Editing a nanobody against CusF

The target was the periplasmic copper-binding protein CusF from Leptothrix ochracea. All structures and binding outcomes here were computed predictions, and none came from an assay.

Target sequence: MLTPISPILRRALALTSLACTAFITLGTAVSAHAEPVKGEVIKVMASQQKLTLRHEAIPSLDMPPMTMNYRVAKPELLSSVKAGDKVIFEAEDRQGNFIVTQLKVQP

Starting nanobody: EVQLVESGGGLVQPGGSLRLSCVGSGRLSNYVFMGWYRQAPGQEPEFLARINYDGDTTYADSVKGRFTISRDLAKSTVYLQMDYLKPEDTAVYYCNALGMGSPEQAWGQGTQVTVSS

The two are predicted to dock like this:
């Protein structure tokens, strides 16, 4: 007498139908990397550890292309830049404060 | 250049609720973001919440689940709904904003919230 364990067999069949779901999960590995952003230095405010950047969009911060005053994480970042410089930079949202963490003049 | 006026502060008992309002000059579509900070005496200012031009919101961990930011574009107004208030929430609450035409954030004059226990 074949007395199938119907609840277990139904779960086994559902697992085989989920084989297509494994294909979708391969695309969900997300690394939160700060992407370099192109900008231009408009003004350096060294005494406030700030600068004004006109920059392209920053999708990770939900920012459009714009001009904004930024604090820098370290005052040393300001020592190598001046108004008019084209730069590549990275910025973070530290508890509501937008902070430039890397800043480099483009050749 | 952007003018911000807060209202809705006051005295509330612990466990109570308040809704703060911040009216901005001009259209909110001209704002990159609007947000709320608070400062208790002798403390550094604390970020609470921000709503961006596309409607996306960001919350400080300390208030997530209790505070809700929202906006009414037609009224140029941003709201902070504050629920389950605690004595630790006692502070001056400031609205801030960044308009598209200025690199500097604007700040309101603040509204006092007092949670008595």
């Amino acid at each position: 007498m074949l007395t199938p364990i119907s609840p277990i067999l139904r779960r086994a069949l559902a697992l085989t139908s989920l084989a297509c779901t494994a294909f979708i999960t391969l695309g969900t590995a997300v690394s939160a990397h700060a992407e370099p952003v192109k900008g231009e230095v408009i003004k350096v405010m060294a005494s406030q550890q700030k600068l004004t950047l006109r920059h392209e969009a920053i999708p990770s911060l939900d920012m459009p292309p714009m001009t904004m005053n930024y604090r820098v994480a370290k005052p040393e970042l300001l020592s190598s830049v001046k108004a008019g410089d084209k730069v590549i930079f990275e910025a973070e949202d530290r508890q509501g404060n937008f902070i430039v963490t890397q800043l480099k003049v483009q050749p | 250049e952007v003018q911000l006026v807060e209202s809705g502060g006051g005295l509330v008992q612990p466990g109570g609720s308040l809704r703060l309002s911040c009216v901005g000059s001009g259209r909110l579509s001209n704002y990159v973001f609007m947000g709320w900070y608070r400062q208790a005496p002798g403390q550094e200012p604390e970020f609470l919440a921000r709503i961006n031009y596309d409607g996306d919101t960001t919350y400080a961990d300390s208030v997530k689940g209790r505070f809700t930011i929202s906006r009414d574009l037609a009224k140029s107004t941003v709201y902070l709904q504050m629920d389950y208030l605690k004595p630790e929430d006692t502070a001056v609450y400031y609205c801030n904003a960044l308009g598209m035409g200025s690199p500097e954030q604007a700040w309101g004059q603040g509204t006092q919230v007092t949670v008595s226990s």

Numbering runs sequentially along each chain, without an antibody scheme. The starting binder sat across several target strands and loops. In CDR1, Val32 lay against target Pro64 and Met66, and Phe33 against target Phe98. In CDR2, Arg50 paired with target Asp93, while Asn52 and Tyr53 met the target loop bearing Asp62 and Pro64. In CDR3, Leu98 and Pro103 covered the target strand from Met66 to Asn69. Framework residues Tyr37 and Phe47 met the target loop around Gly96. Each candidate was built on and compared with the best design so far, called the template.

Candidate 1. The edit was V32F, where the binder's valine touched target Pro64 and Met66. The predicted call was enhanced binding. Phe32 kept both partners, and its broader ring probably covered this nonpolar patch more fully. This became the template.

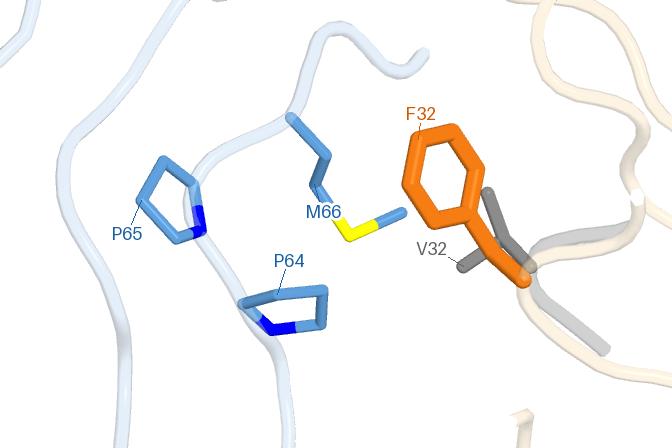
V32F beside target Pro64, Pro65 and Met66, with the old side chain gray, the new one orange and target residues blue. Here and below, any dashes link polar atoms that lie close in one sampled model; a bond that most other predictions lack is treated as absent in the text.

Candidate 2. D54R and D56N replaced CDR2 aspartates that both lay near the like-charged target Asp62. Predicted binding improved. Arg54 formed a salt bridge with that aspartate and Asn56 hydrogen-bonded to it. Relief of charge repulsion was a likely reason, though neither edit was tested alone. Both were carried forward.

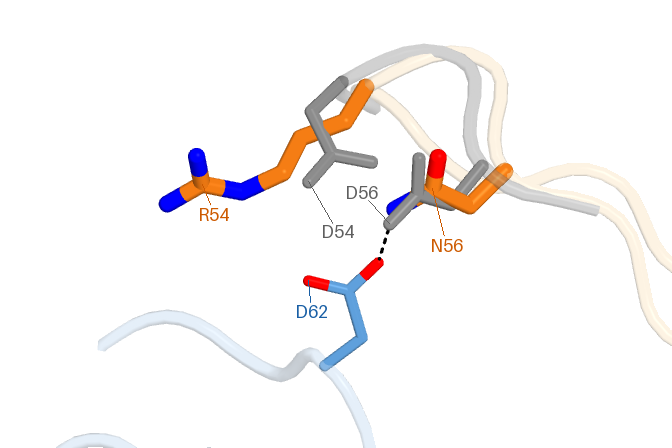
D54R and D56N beside target Asp62.

Candidate 3. Y53N replaced the CDR2 tyrosine resting on target Pro64. Its computed effect was to weaken binding greatly. Asn53 found no lasting partner, and the binder's Glu104 lost a salt bridge to target Lys50. Aromatic rings stack well on proline, and a small amide apparently could not substitute. The template stayed.

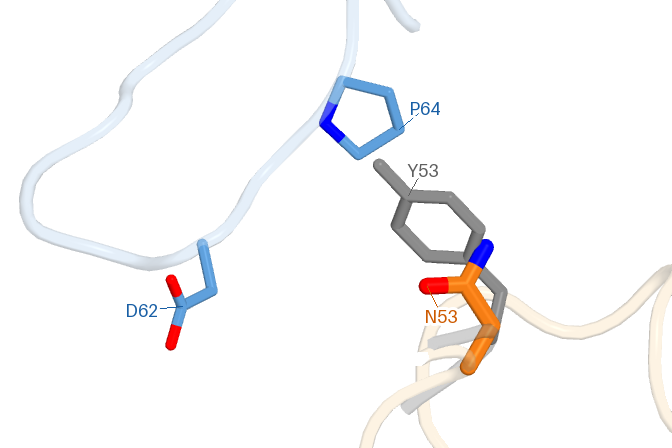
Y53N near target Asp62 and Pro64.

Candidate 4. F33Y and L98I changed binder residues that both touched target Met68, with Phe33 also meeting target Phe98. Modelled binding with the pair worsened sharply. Ile98 still reached the methionine, but Tyr33 kept only the phenylalanine, and the binder's Glu104 salt bridge broke. The added hydroxyl or the altered branching may have disturbed the fit. Neither edit was kept.

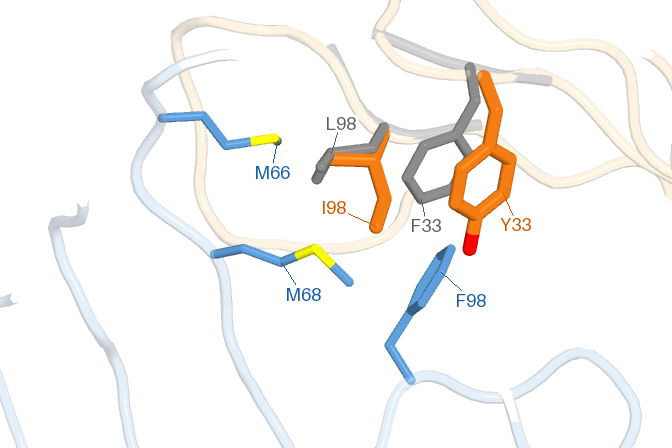
F33Y and L98I among target Met66, Met68 and Phe98.

Candidate 5. L98S altered only the CDR3 leucine lying against target Met68. Predicted affinity fell far below the template's. Ser98 scarcely reached the methionine, and the binder's Phe33 lost it too. New packing by binder Phe32 and Met100 did not compensate, suggesting that this spot needed a sizeable nonpolar side chain. Leucine was retained.

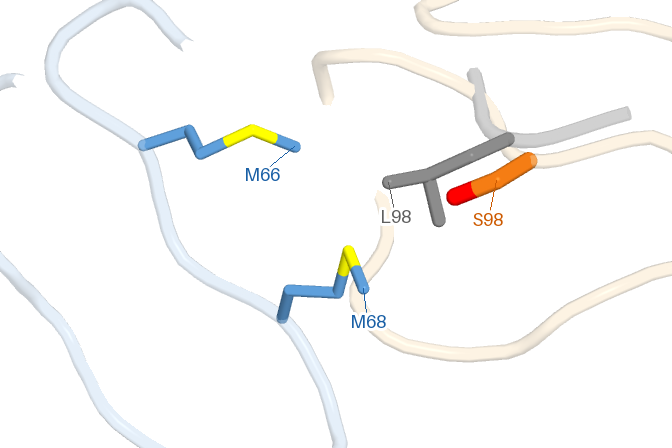
L98S near target Met66 and Met68.

Candidate 6. T58A replaced a CDR2 threonine that grazed target Asp93, and L98V replaced the leucine on target Met68. The prediction was greatly reduced binding. Ala58 made no stable contact, and Val98 left Met68, only brushing target Met66. Valine was plausibly too short, although the alanine's share was unknown. Both edits were dropped.

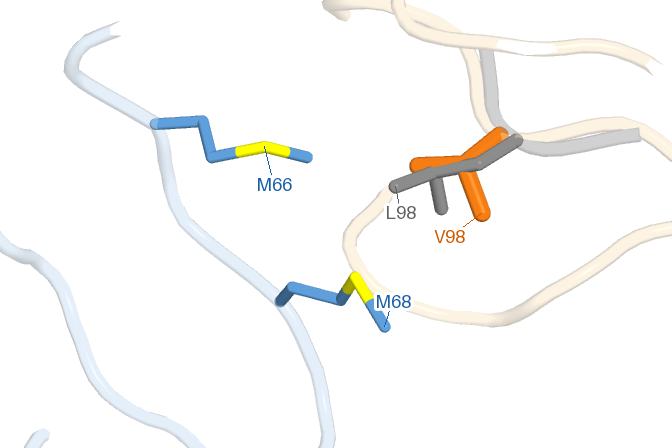
L98V near target Met66 and Met68.

Candidate 7. F32Y added a hydroxyl to the binder ring covering target Pro64 and Met66. Predicted binding held about level. Tyr32 touched the same residues, so the ring seemed to do the work while the hydroxyl was merely tolerated. The template kept Phe32.

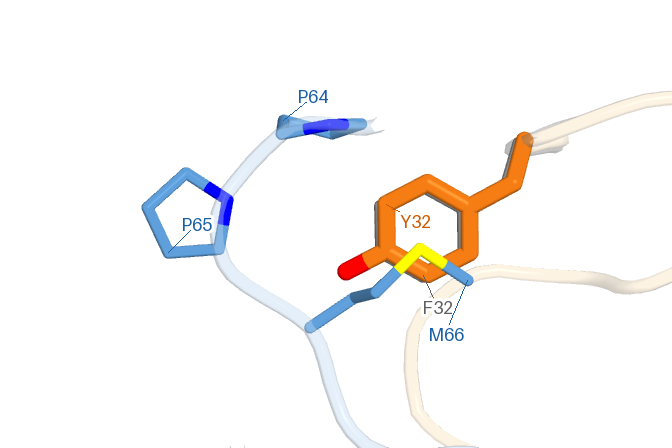
F32Y beside target Pro64, Pro65 and Met66.

Candidate 8. The edits were F33Y, R54K, N56L and E104D. The binder's Phe33 had touched target Met68 and Phe98, Arg54 and Asn56 had held target Asp62, and Glu104 had engaged target Lys50 and Asn69. Together the edits greatly weakened modelled binding. Tyr33 lost the methionine, Lys54 and Leu56 no longer bonded to the aspartate, and Asp104 kept only the asparagine. Conserving charge had not conserved the salt bridges, perhaps because reach also mattered. None was kept.

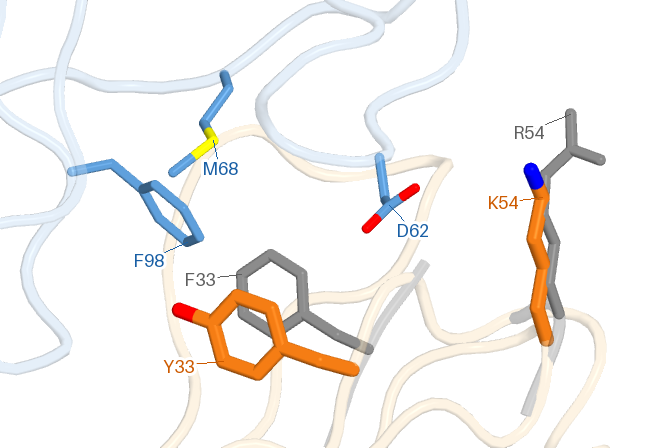
F33Y and R54K with target Asp62, Met68 and Phe98.

Candidate 9. F33W and Y53N replaced the binder rings on target Met68 and Phe98, and on target Pro64, respectively. Computed binding worsened greatly. The pose shifted, with Trp33 against target Met63, Met66 and Phe98 and Asn53 unengaged. Y53N had already been costly alone, so the tryptophan's own effect remained unclear. The template stayed.

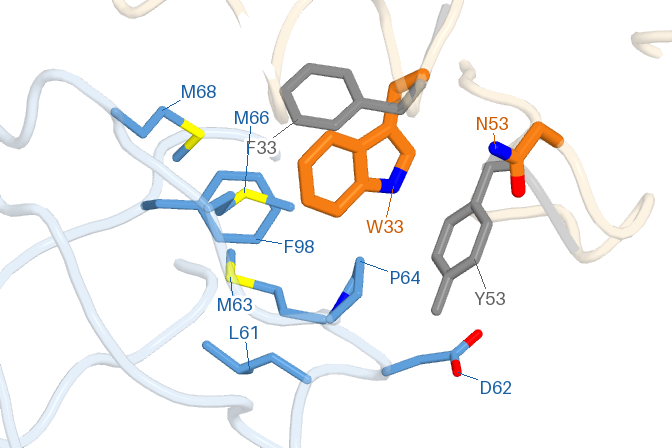
F33W and Y53N with target Leu61 to Pro64, Met66, Met68 and Phe98.

Candidate 10. F32I, Y53P, R54L and L98M changed the binder's ring on target Pro64 and Met66, its other ring on Pro64, its salt bridge to target Asp62 and its leucine on target Met68. Predicted affinity dropped far below the template's. Pro53 kept its partner and Met98 added target Phe98, but Ile32 and Leu54 made only glancing contact. Thinner cover of the target's proline loop may have contributed. The set was discarded.

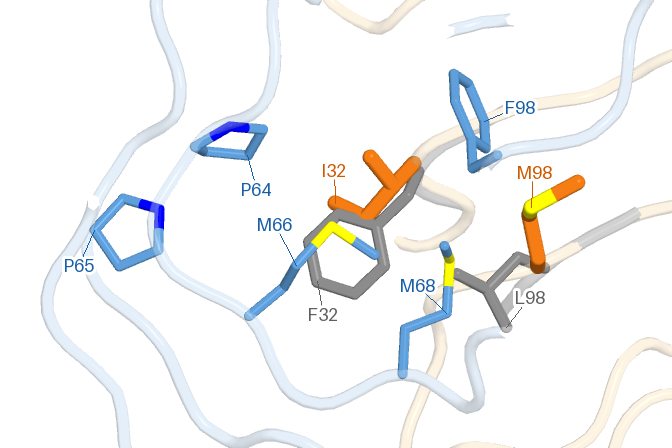
F32I and L98M with target Pro64, Pro65, Met66, Met68 and Phe98.

Candidate 11. F32L and R54Y replaced the binder ring on target Pro64 and Met66 and the arginine paired with target Asp62. The predicted call was reduced binding. Leu32 touched only the methionine, while Tyr54 lay against the proline and left the aspartate. That new ring contact apparently did not repay the losses, and neither edit was kept.

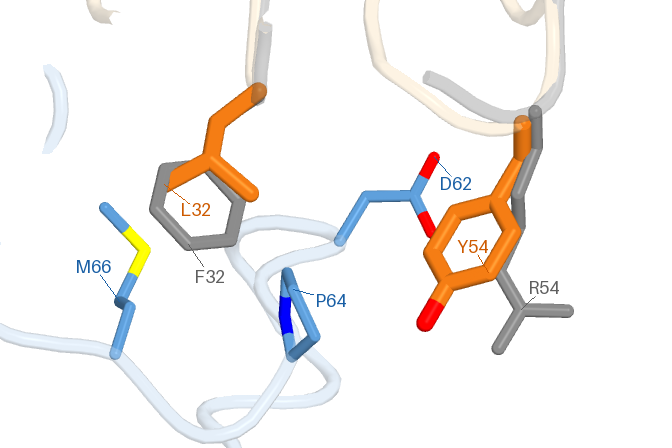
F32L and R54Y with target Asp62, Pro64 and Met66, the old binder overlaid on the new pose.

Candidate 12. F32K, Y53V, N56T and L98N altered binder residues that packed against target Pro64, Met66 and Met68 or, for Asn56, hydrogen-bonded to target Asp62. Modelled binding became much worse. Thr56 preserved that bond, and Lys32 touched Met66 and bonded to the backbone of target Thr67. However, both ring contacts with Pro64 vanished and Asn98 hardly met Met68. Polar bonds seemed a poor exchange for nonpolar packing. The template stayed.

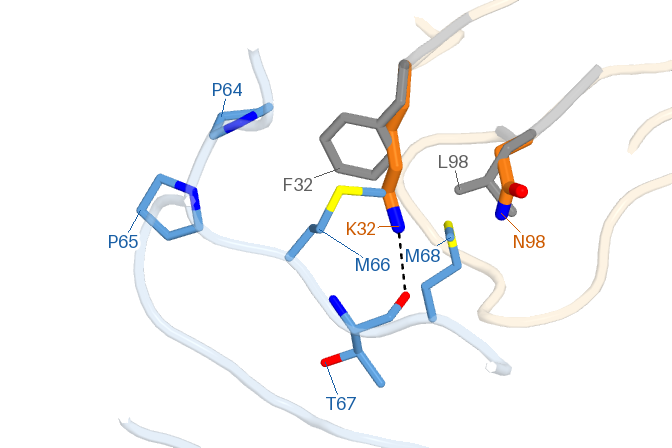
F32K and L98N along target Pro64 to Met68.

Candidate 13. The edits were F32Y, R50Y, Y53F and E104Q. The binder's Phe32 and Tyr53 had flanked target Pro64, while Arg50 and Glu104 had paired with target Asp93 and Lys50, respectively. Their computed effect was to weaken binding greatly. No reliable pose emerged, so new contacts could not be read. Removing both of those charges was a possible cause. Nothing was carried forward.

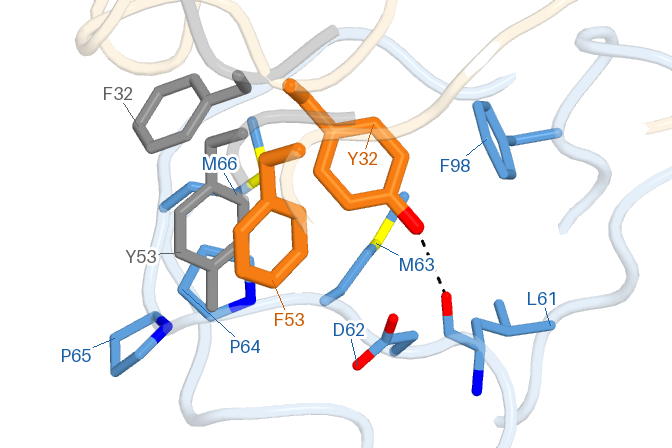
F32Y and Y53F with target Leu61 to Met66 and Phe98.

Candidate 14. F32W, Y53Q, N56H and P103T changed the binder's rings on target Pro64, its asparagine on target Asp62, and its CDR3 proline on target Thr52 and Thr67 to Asn69. Predicted binding worsened. In a shifted pose, Trp32 kept its packing and bonded to the Asp62 backbone, but Gln53 and His56 largely disengaged. Thr103 kept backbone bonding to Asn69 while losing Met68. These losses probably outweighed the gains, and the template stayed.

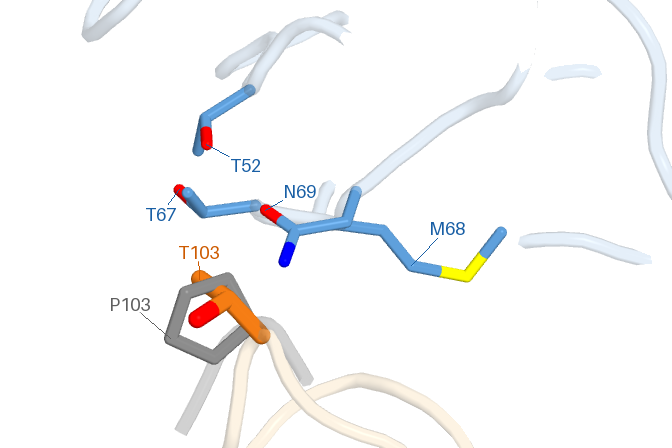
P103T with target Thr52, Thr67, Met68 and Asn69.

Candidate 15. R54L replaced the binder arginine paired with target Asp62, while G99K, M100F and S102E changed CDR3 residues with no lasting target contact. Predicted affinity rose relative to the template. Phe100 settled on target Pro64 and Met66, binder Phe32 now met target Met63, Met66 and Phe98, and binder Tyr53 bonded to the Asp62 backbone. Leu54 lay against Asp62, Glu102 grazed target Thr67, and Lys99 stayed free. Wider aromatic cover may have outweighed the lost salt bridge, though no edit was isolated. This became the template.

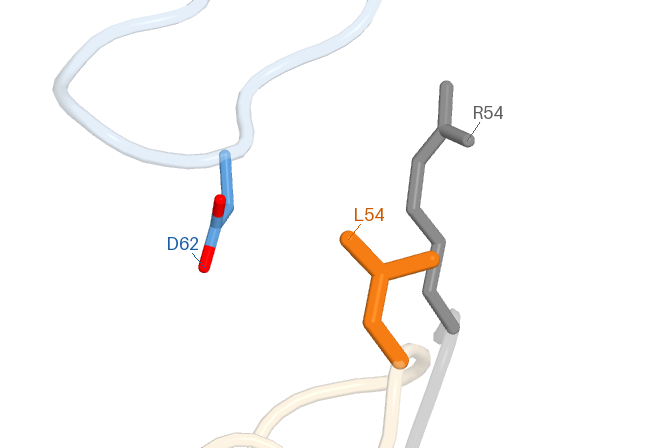
R54L beside target Asp62.

Candidate 16. F32G, F33H, Y53N and F100L replaced the binder rings covering target Met63, Pro64, Met66 and Phe98. The prediction was greatly reduced binding. Gly32 and Asn53 only skimmed Pro64, His33 traded Phe98 for a bond to the backbone of target Asp62, and Leu100 kept just Met66. Dismantling the aromatic cluster was the likely cause. All were dropped.

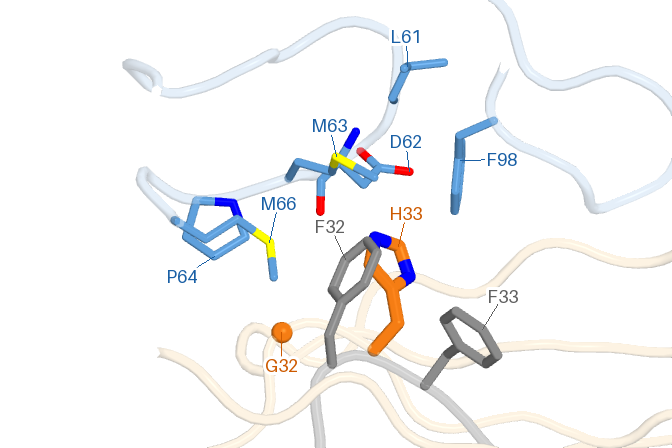
F32G and F33H with target Leu61 to Pro64, Met66 and Phe98.

Candidate 17. R50K replaced the CDR2 arginine that paired with target Asp93, bonded to the backbone of target Gly96 and lay against target Phe98. Computed binding was essentially unchanged. The binder's lysine reproduced these contacts, suggesting that either long, positive side chain served here. The template kept arginine.

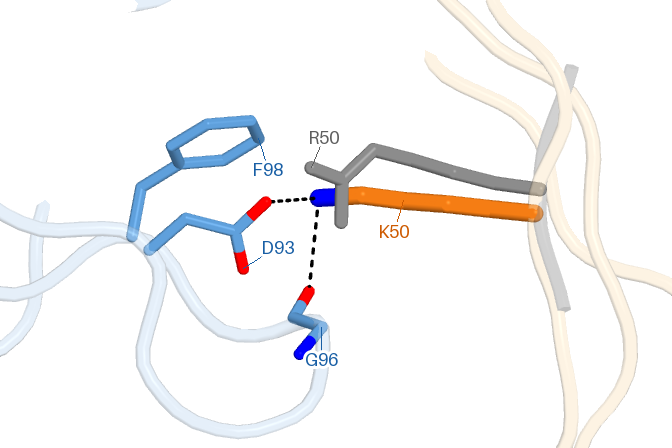
R50K with target Asp93, Gly96 and Phe98.

Candidate 18. F32L and Y53F changed the binder ring on target Met63, Met66 and Phe98, and the tyrosine that touched target Pro64 and bonded to the backbone of target Asp62. The pair weakened predicted binding. Leu32 lost target Phe98, while Phe53 kept the proline but lost the hydrogen bond. Either loss could have been responsible, and the template stayed.

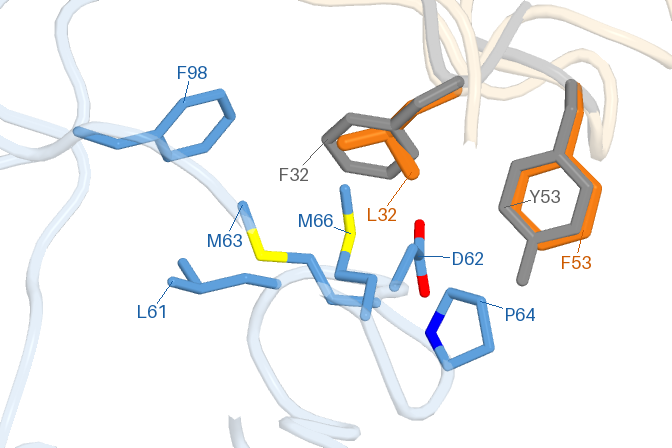
F32L and Y53F with target Leu61 to Pro64, Met66 and Phe98.

The best design was candidate 15, carrying V32F, D54L, D56N, G99K, M100F and S102E relative to the start. It was predicted to bind far better than the starting nanobody, with a confidently modelled interface.

Final nanobody: EVQLVESGGGLVQPGGSLRLSCVGSGRLSNYFFMGWYRQAPGQEPEFLARINYLGNTTYADSVKGRFTISRDLAKSTVYLQMDYLKPEDTAVYYCNALKFGEPEQAWGQGTQVTVSS

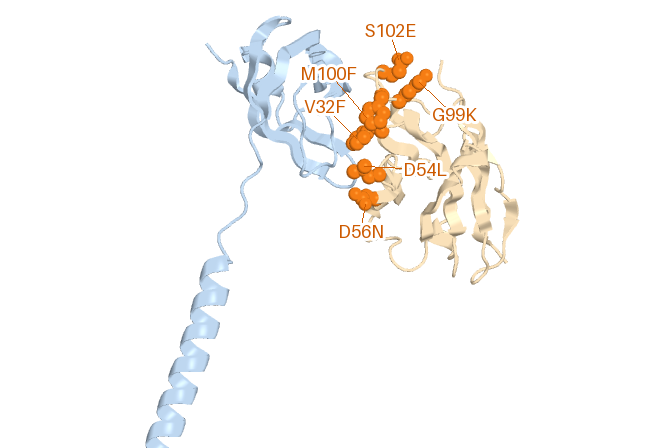
The final complex, with the target pale blue, the binder pale orange and side chains that differ from the start as orange spheres.

The predictions favored broad nonpolar cover of target Met63, Pro64, Met66, Met68 and Phe98. On the binder, that meant an aromatic ring at 32, Tyr53 and Leu98, supported by Phe33 and Phe100, whose roles were not isolated. Near target Asp62, they favored binder positions 54 and 56 without negative charge, with Asn52 and Asn56 supplying hydrogen bonds; a salt bridge from 54 was dispensable.

The favored designs also kept arginine or lysine at binder position 50 for target Asp93, Pro103 and Glu104 along target Asn69, and framework Tyr37 and Phe47 around target Gly96. The salt bridge from binder Glu104 to target Lys50 disappeared in many candidates predicted to bind more weakly, though it was never tested alone. The clearest changes to avoid were small polar replacements for the binder's Tyr53 or Leu98, each of which alone brought a large predicted loss.